The target was a DUF4358 domain-containing protein from Eubacteriales, and the sequence used may be just one domain of it. The binder was a nanobody (VHH) of 122 residues. Every structure and binding outcome described here was estimated by computation, and none was measured.

Target sequence: MKKIMGFVAALALSAAIFSGCQSSKDITIDVNALADDLKNSIEFVDTLSESKDSAFFDIYEIDDTDIKVKKNYVGSATSEEITVIEAVDQDAAKRVNEAVELHLADYIDQFQDYAPEQVPKLQNPVFMQKGKYVILCVSDDNDTAKETIEKYTNSATTG

Starting nanobody: QVQLVESGGGSVQPGESLRLSCQASGRGFKYYTMAWYRQAPGKQRELVARITKYGRTIYGDSAWGRFTISRDNTRNTVYLQMTSLNVEDTAVYYCNGIIENLENRADLDDYWGRGTQVTVSS

Predicted starting complex, target first:
């Protein structure tokens, strides 16, 4: 238990390398629209597939009562991933964020043995919590990921 | 892939205890969610206990308060300590392991042992 929390702290430091904001207010994000926009805007190496709900909750070890809406697209041969979650409230979002941090630590370990070339994108993901939303995008194109997410988190389109 | 081999089953009298073991061979045991299921004759297979890769435990109704699941990642082994056994606990007990399929991450790989018989008879 304590070692896992230590991993969470280490991933939190890695998440601090993001250019993501932690000062978000009461925003509303269309989870499915954002996830689909990320999937369509980034040139992923992999073909991303939506995971089954049971696989998602078992892999992340998230209590389904903490989640209001989620969308998860994962690569088949790479560490590429899109995960967009609306938690039921901000306390639930904190629990979800910690679970995603543990998941990233596990993936770094697993991919180091399986396909070490996939590890750098896991170590430098676009990962943030905005209010009751948790957003993760693991790709080779963090610039496009950030630009796409900003369309949904800055309370208005930039156009 | 992993191979799961159960041991520790046998015949006991009501009120006695048994400890089941499941030895996993293969790589990556620490990433598996491990479980014990059981199936009595004519009944559906049911969850007895589950322990996640992070050590969280979930118990089925039949096991509550009497059984304890644990794991030892250095020995690649999951255990089921069963106490206060009664006739209704007679079943084949199956070890189960679930892990994310890194070649198809939308799915899980699901592995089962062949089972070990537990018989509680008065």
């Amino acid at each position: 238990m304590k070692k896992i929390m230590g991993f969470v702290a280490a991933l939190a430091l890695s998440a601090a390398i993001f250019s993501g904001c932690q000062s978000s207010k009461d925003i509303t994000i269309d989870v499915n629209a954002l996830a689909d926009d990320l999937k369509n805007s980034i040139e992923f190496v992999d073909t991303l597939s939506e995971s089954k709900d049971s696989a998602f909750f078992d892999i992340y070890e998230i209590d389904d009562t903490d989640i209001k809406v989620k969308k998860n697209y994962v690569g088949s041969a790479t560490s590429e991933e899109i995960t967009v979650i609306e938690a039921v409230d901000q306390d639930a979002a904190k629990r979800v964020n910690e679970a995603v941090e543990l998941h990233l630590a596990d993936y770094i370990d697993q991919f180091q043995d399986y396909a070490p070339e996939q590890v750098p994108k896991l170590q430098n993901p676009v990962f943030m919590q905005k209010g009751k939303y948790v957003i993760l995008c693991v790709s080779d194109d963090n610039d496009t990921a950030k630009e796409t997410i900003e369309k949904y988190t800055n309370s208005a389109t930039t156009g | 892939q992993v191979q799961l081999v159960e041991s520790g089953g046998g015949s006991v009298q009501p009120g006695e205890s048994l400890r089941l073991s499941c030895q996993a061979s293969g790589r990556g045991f620490k990433y598996y969610t491990m479980a014990w299921y059981r199936q009595a004759p004519g009944k559906q297979r049911e969850l007895v206990a589950r322990i996640t890769k992070y050590g969280r435990t979930i118990y089925g109704d039949s096991a509550w308060g009497r059984f304890t699941i644990s794991r030892d990642n250095t020995r690649n082994t999951v255990y089921l300590q069963m106490t206060s056994l009664n006739v209704e606990d007679t079943a084949v007990y199956y070890c189960n392991g679930i892990i994310e399929n890194l070649e198809n991450r939308a799915d899980l790989d699901d592995y089962w042992g062949r089972g070990t018989q537990v018989t509680v008879s008065s």

The target's site was rich in acidic residues. It included a helix carrying Ala55, Asp58 and Ile59, the loop residue Glu61, and a helical stretch from Ala99 to Tyr114 displaying Asp106, Tyr107, Asp109 and Phe111. Loop and strand residues around Lys52 and from Val74 to Glu81 completed it.

Numbering runs sequentially along each chain, without an antibody numbering scheme. Mutations were always in the nanobody, whose binding loops are CDR1, CDR2 and CDR3. Each candidate was compared with its parent, the best design up to that point.

## Candidate 1: K53E/L102S

K53E/L102S ranked far worse than the starting design. In the parent, Lys53 of CDR2 formed a salt bridge with target Asp106 and a hydrogen bond to the backbone of target Ile59, while Leu102 of CDR3 rested against target Phe111 and Tyr114. The candidate could not be placed reliably on the target. Reversing a charge beside acids and removing a hydrophobic side chain could each have hurt.

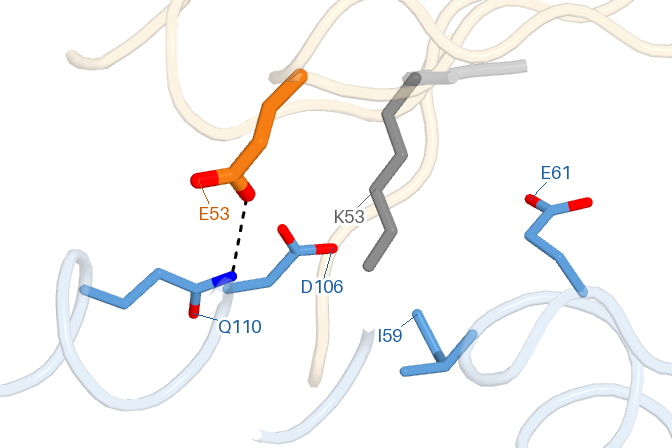
K53E near target Ile59, Glu61 and Asp106, with the old side chain gray, the new one orange and target residues blue. These views use one predicted model apiece and draw its polar contacts as dashes; the description keeps to bonds found in a majority of the models.

## Candidate 2: L108M

L108M left predicted affinity essentially unchanged, and the parent was kept. Methionine at this CDR3 position lay against target Ala55 and Ile59, just as leucine had. The patch appeared to accept either medium-sized, nonpolar side chain.

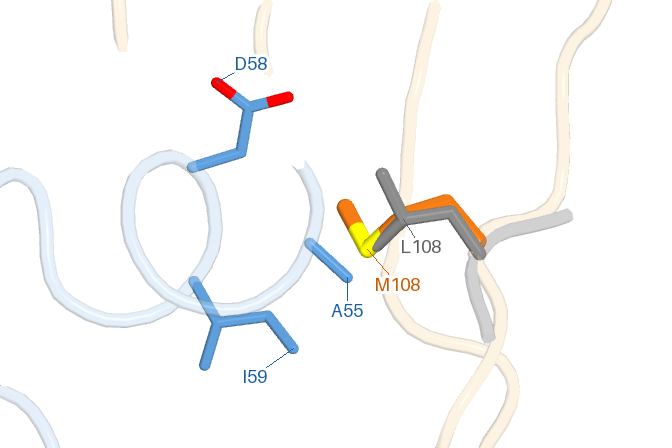
L108M beside target Ala55, Asp58 and Ile59.

## Candidate 3: Y54R

Y54R increased predicted affinity and became the parent. In CDR2, Tyr54 had touched target Glu61, Leu102 and Asp106, hydrogen bonding with each. Arginine stayed against target Glu61 and Leu102, formed salt bridges with Glu61 and Asp106, and bonded to the backbone of Tyr60. The binder's Lys53 also paired with target Glu61. A long, positive side chain probably suited these acids better than a neutral ring.

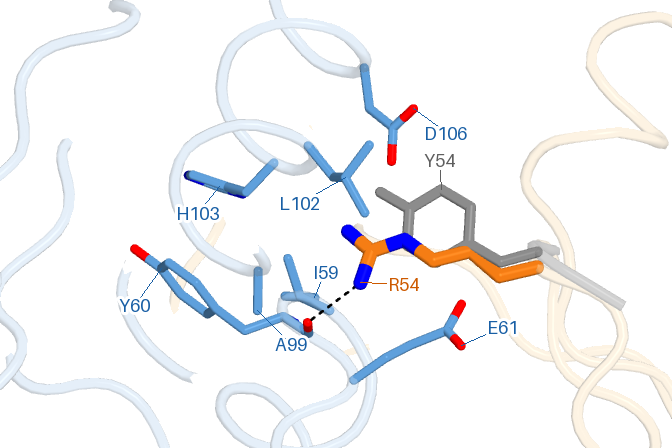
Y54R among target Tyr60, Glu61, Leu102 and Asp106.

## Candidate 4: K53S/R54M

K53S/R54M brought a large predicted loss. The parent's Lys53 and Arg54 had made salt bridges to target Glu61, with Arg54 also pairing with Asp106. Neither serine nor methionine carries a charge, and no dependable binding arrangement emerged. Losing both charges was the likely cause, though their shares could not be separated.

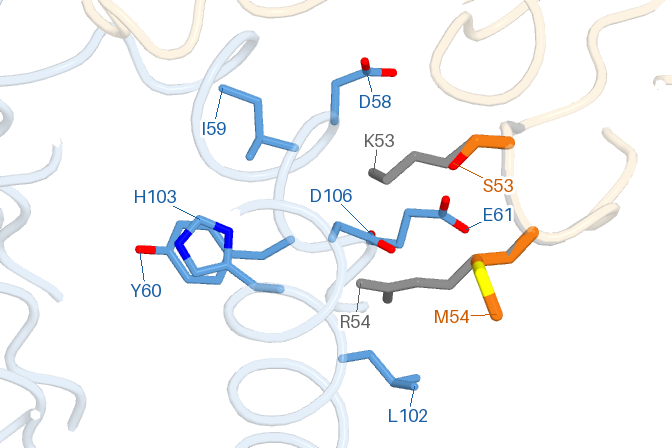
R54M and K53S near target Glu61 and Asp106, with the candidate laid onto the parent's pose.

## Candidate 5: K30R/E100V

K30R/E100V ranked better and was carried forward. In CDR1, Arg30 only grazed target Asp109, with which lysine had formed a salt bridge. In CDR3, Val100 kept glutamate's contact with target Ile59 but lost its contact and hydrogen bond with Tyr107. The binder's Arg105 gave up its own bond to target Tyr107 while reaching Phe111 and the Gly75 backbone. Replacing an acid with a nonpolar group beside target Ile59 may have helped, but neither mutation was tested alone.

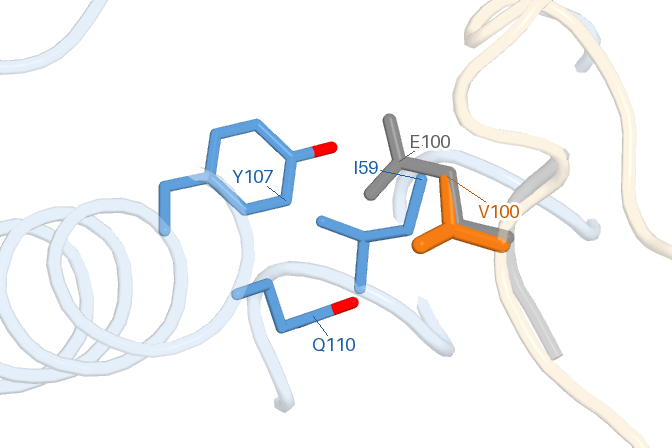
E100V near target Ile59, Tyr107 and Gln110.

## Candidate 6: Y31F/V100W

The predicted effect of Y31F/V100W was negative. Phe31 in CDR1 touched target Asp109 and Gln110, as tyrosine had. Trp100 extended beyond target Ile59 to Tyr107, Gln110 and Phe111, so a broader contact did not bring a better ranking. The bulky ring or the missing tyrosine hydroxyl might have been responsible, but the contacts did not show which.

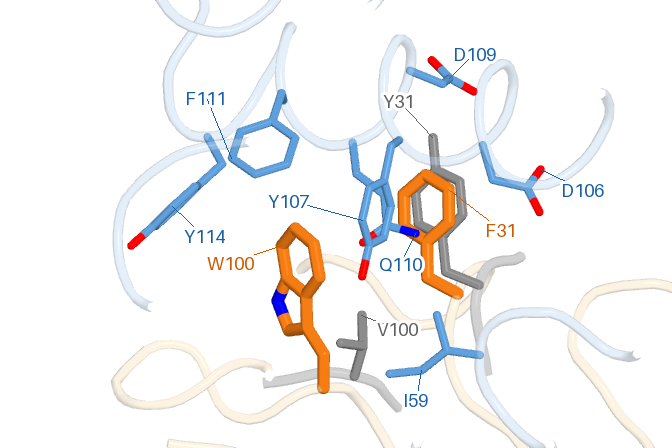
V100W and Y31F with target Ile59, Tyr107, Asp109, Gln110 and Phe111.

## Candidate 7: V100Y/D107N

With V100Y/D107N, predicted affinity decreased sharply. Tyr100 retained valine's contact with target Ile59, reached Tyr107 and hydrogen bonded to Gln110. Nearby in CDR3, Asn107 made only a hydrogen bond to target Lys52, where aspartate had formed a salt bridge. The lost charge pair was one plausible cause, and another large ring at binder position 100 was a second.

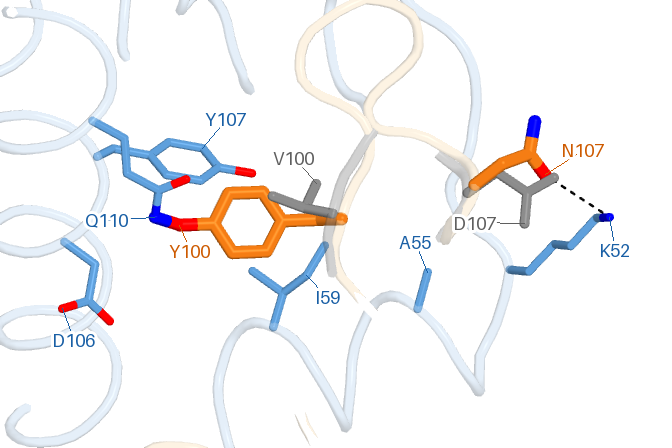
V100Y and D107N with target Lys52, Ile59, Tyr107 and Gln110.

## Candidate 8: K53N

K53N alone ranked far worse. Lysine had bonded to the backbone of target Asp58 and Ile59 and formed a salt bridge with Glu61, whereas asparagine merely brushed Glu61 and Asp106. The binder's Arg54 and Arg56 also lost hydrogen bonds involving target Glu61, despite a new bond from binder Tyr31 to target Asp113. Lysine's reach and charge seemed to help seat the whole of CDR2.

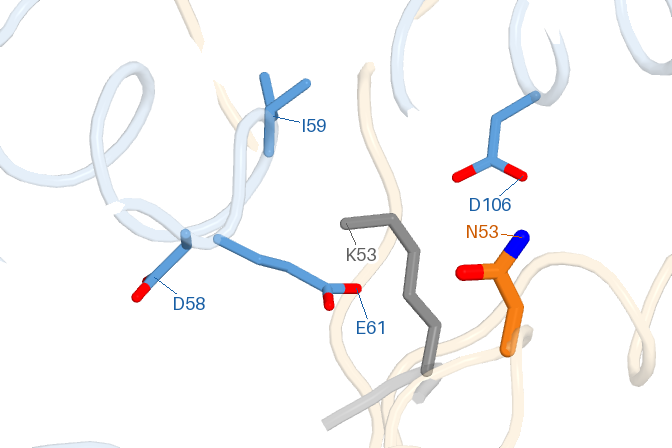
K53N near target Asp58, Ile59, Glu61 and Asp106.

## Candidate 9: R56E/L108Q

A large predicted loss followed R56E/L108Q. In CDR2, Arg56 had bonded to the backbone of target Glu61, but glutamate found no lasting partner. Gln108 touched target Ala55 and bonded to its backbone, yet lacked leucine's contacts with Asp58 and Ile59. An added negative charge near target Glu61 and a polar group on the nonpolar patch could both have been unfavorable.

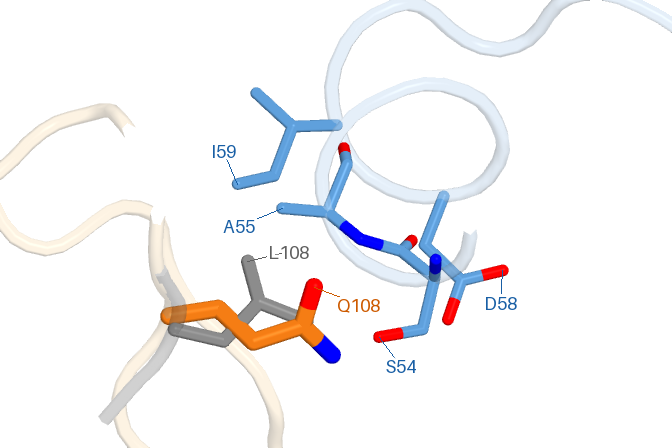
L108Q beside target Ser54, Ala55, Asp58 and Ile59.

## Candidate 10: K53D/R56L

K53D/R56L decreased predicted affinity greatly. It replaced the binder lysine that paired with target Glu61 with a short acid, and removed the arginine that bonded to the Glu61 backbone. The modelled complex was too uncertain for new contacts to be read. Charge repulsion was plausible, although K53N had shown that losing the lysine was damaging even without it.

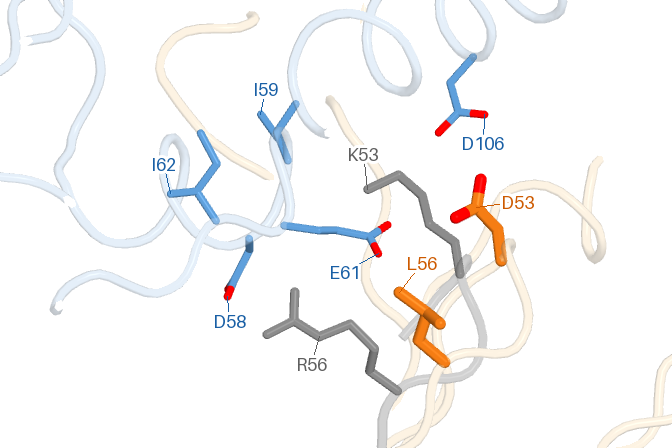
K53D and R56L near target Asp58, Ile59, Glu61 and Asp106.

## Candidate 11: L108Y

L108Y had a strongly negative predicted effect. Leucine had covered target Ala55, Asp58 and Ile59, while tyrosine settled against Ser54 and Ala55. The binder's Lys53 lost its bond to the target's Asp58 backbone and picked up Asp106. Since methionine had been tolerated here, the rigid ring probably fitted poorly and disturbed the neighboring contacts.

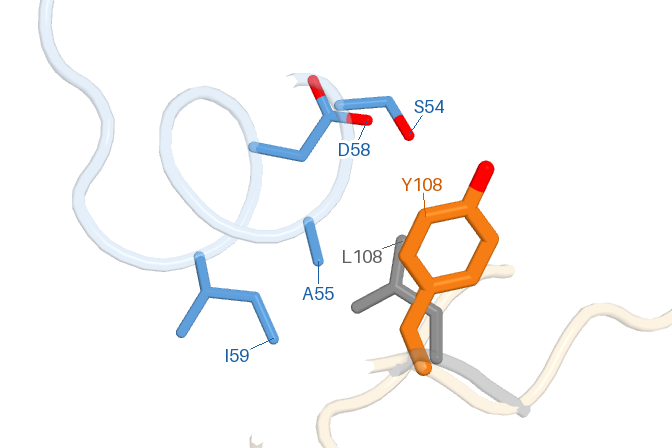
L108Y beside target Ser54, Ala55, Asp58 and Ile59.

## Candidate 12: V100I/L108F

V100I/L108F ranked far below the parent. Ile100 added target Tyr107 to valine's contact with Ile59. Phe108 behaved like the tyrosine before it, leaving target Asp58 and Ile59 to lie against Ser54 and Ala55, and binder Lys53 again picked up target Asp106. That resemblance suggested a problem with the ring itself, though isoleucine's part remained unknown.

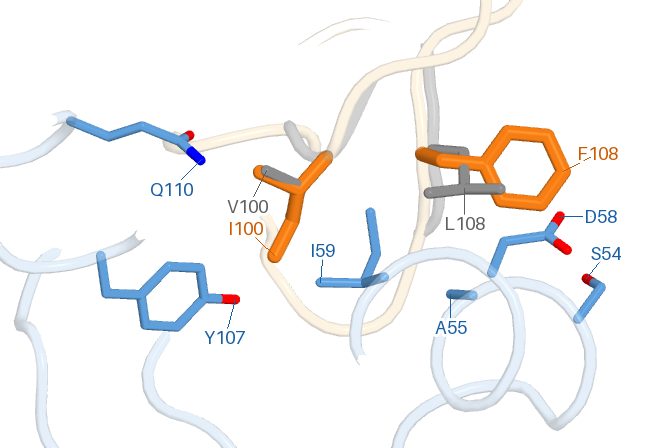
L108F and V100I with target Ser54, Ala55, Ile59 and Tyr107.

## Candidate 13: Y31F/R54F

Y31F/R54F gave a predicted loss. Phe31 again preserved the contacts with target Asp109 and Gln110. Phe54 lay against target Glu61, Leu102 and Asp106 but made none of arginine's salt bridges or hydrogen bonds. This agreed with the preference for charge suggested by Y54R, although Y31F could also have contributed.

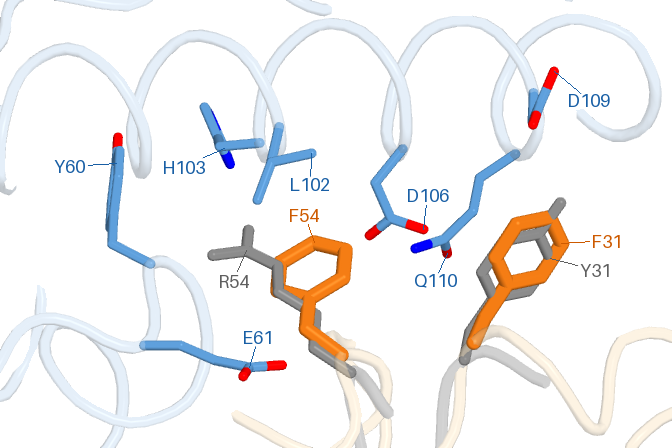
R54F and Y31F with target Glu61, Leu102, Asp106, Asp109 and Gln110.

## Candidate 14: A106E/D110E

A106E/D110E gave a predicted gain and became the parent. Both positions lay in CDR3. Glu106 kept alanine's backbone hydrogen bond with target Lys52 but lost the contact with Ser51, and neither side chain at binder position 110 consistently reached the target. Elsewhere, binder Val100 gained target Ala55 and Asp58, binder Leu102 gained target Tyr107, and binder Leu108 left target Ile59. The mutated residues' own contacts did not explain the gain, which may have reflected a shift of the loop.

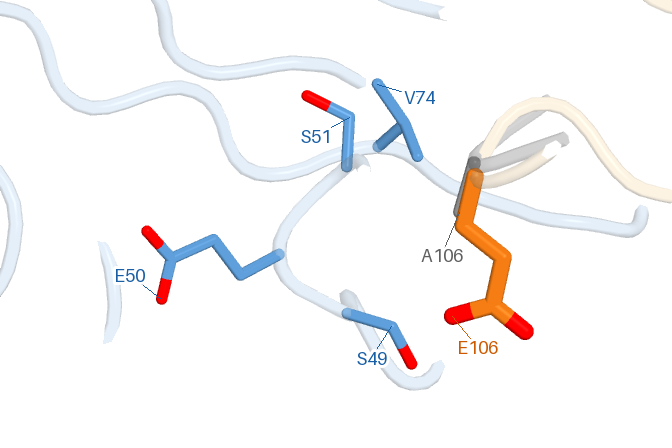
A106E near target Ser49, Glu50, Ser51 and Val74.

## Candidate 15: E106L/D107E

Predicted affinity fell steeply with E106L/D107E. The binder's Leu106 touched target Ser49 and Val74 but lost the backbone bond with Lys52. Glu107, though still negative, did not maintain aspartate's salt bridge to that lysine, and binder Val100 lost target Ala55 and Asp58. Holding target Lys52 apparently depended on geometry as well as charge, but either mutation could have disrupted it.

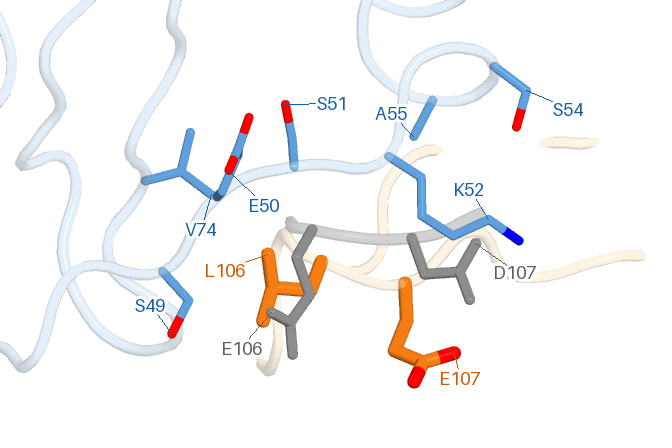
E106L and D107E near target Ser49, Lys52 and Val74.

## Candidate 16: L102Y/R105I

L102Y/R105I ranked much worse. In CDR3, Tyr102 kept leucine's contacts with target Gln110, Phe111 and Tyr114 and added a hydrogen bond to Gln110, but lost Tyr107. Arg105 had formed a salt bridge with target Glu81, bonded to the backbone of Gly75, Thr78 and Glu80, and lain against Val74, Ser79 and Tyr107. Isoleucine touched only target Val74. Losing that polar network was the likelier cause, though it was not isolated.

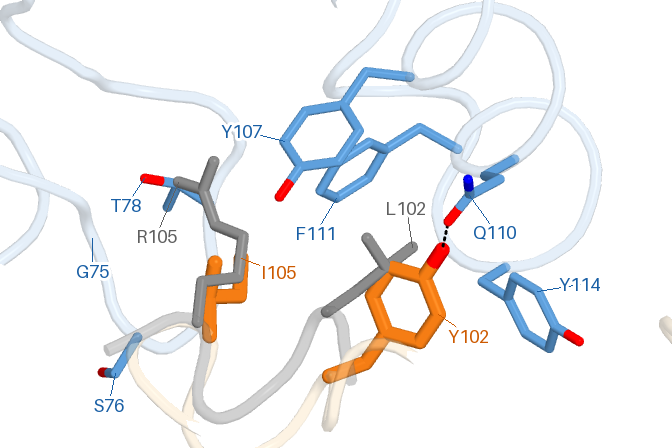
R105I and L102Y with target Gly75, Thr78, Tyr107, Phe111 and Tyr114.

## Candidate 17: K53M

K53M produced a large predicted loss. Methionine rested against target Asp106, without lysine's salt bridge to Glu61 or its bonds to the Asp58 and Ile59 backbone. Binder Thr33, Arg54 and Arg56 also lost hydrogen bonds, and new contacts elsewhere did not compensate. Because methionine approximates lysine's length, the charged amino group appeared to be what mattered.

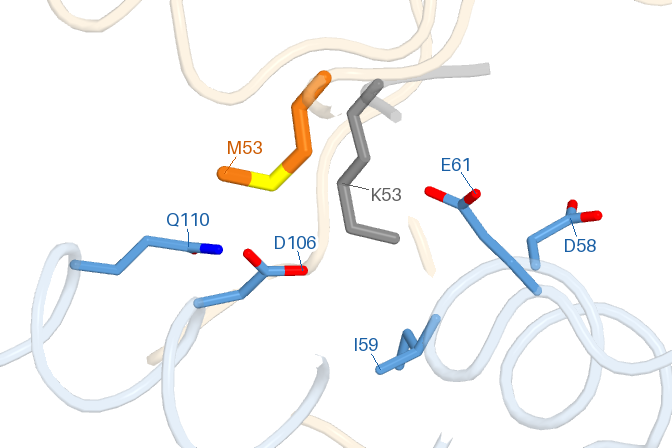
K53M near target Asp58, Ile59, Glu61 and Asp106.

## What the predictions favored

The best design was candidate 14, carrying K30R/Y54R/E100V/A106E/D110E. It ranked far better than the start, and its interface was predicted with confidence.

Final nanobody: QVQLVESGGGSVQPGESLRLSCQASGRGFRYYTMAWYRQAPGKQRELVARITKRGRTIYGDSAWGRFTISRDNTRNTVYLQMTSLNVEDTAVYYCNGIIVNLENREDLDEYWGRGTQVTVSS

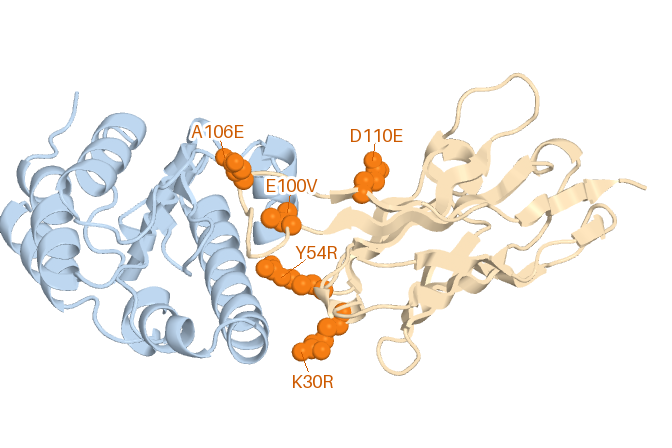
The whole final complex, with the target pale blue, the binder pale orange and side chains that differ from the start as orange spheres.

The predictions most clearly favored long, positive side chains in CDR2, facing target Glu61 and Asp106. Every candidate that replaced binder Lys53 ranked far worse, and arginine outranked tyrosine at binder position 54. With less direct evidence, they favored keeping binder Arg56 by target Glu61, Arg105 by target Glu81 and its adjoining loop, and Asp107 by target Lys52. In the final model, binder Arg30 also paired with target Asp109 and Asp113, and binder Tyr31 bonded to Asp109.

On the nonpolar surfaces, the predictions favored modest aliphatic side chains: binder Val100 over target Ala55 and Ile59, binder Leu102 against target Tyr107, Phe111 and Tyr114, and leucine or methionine at binder position 108, although the final Leu108 touched only target Ser54. Binder Glu106 and Glu110 helped as a pair, for reasons that remained unclear. The changes to avoid, by these predictions, were neutralizing or reversing the CDR2 charges, breaking the hold on target Lys52 or Glu81, and placing aromatic rings at binder position 108 or, less certainly, 100.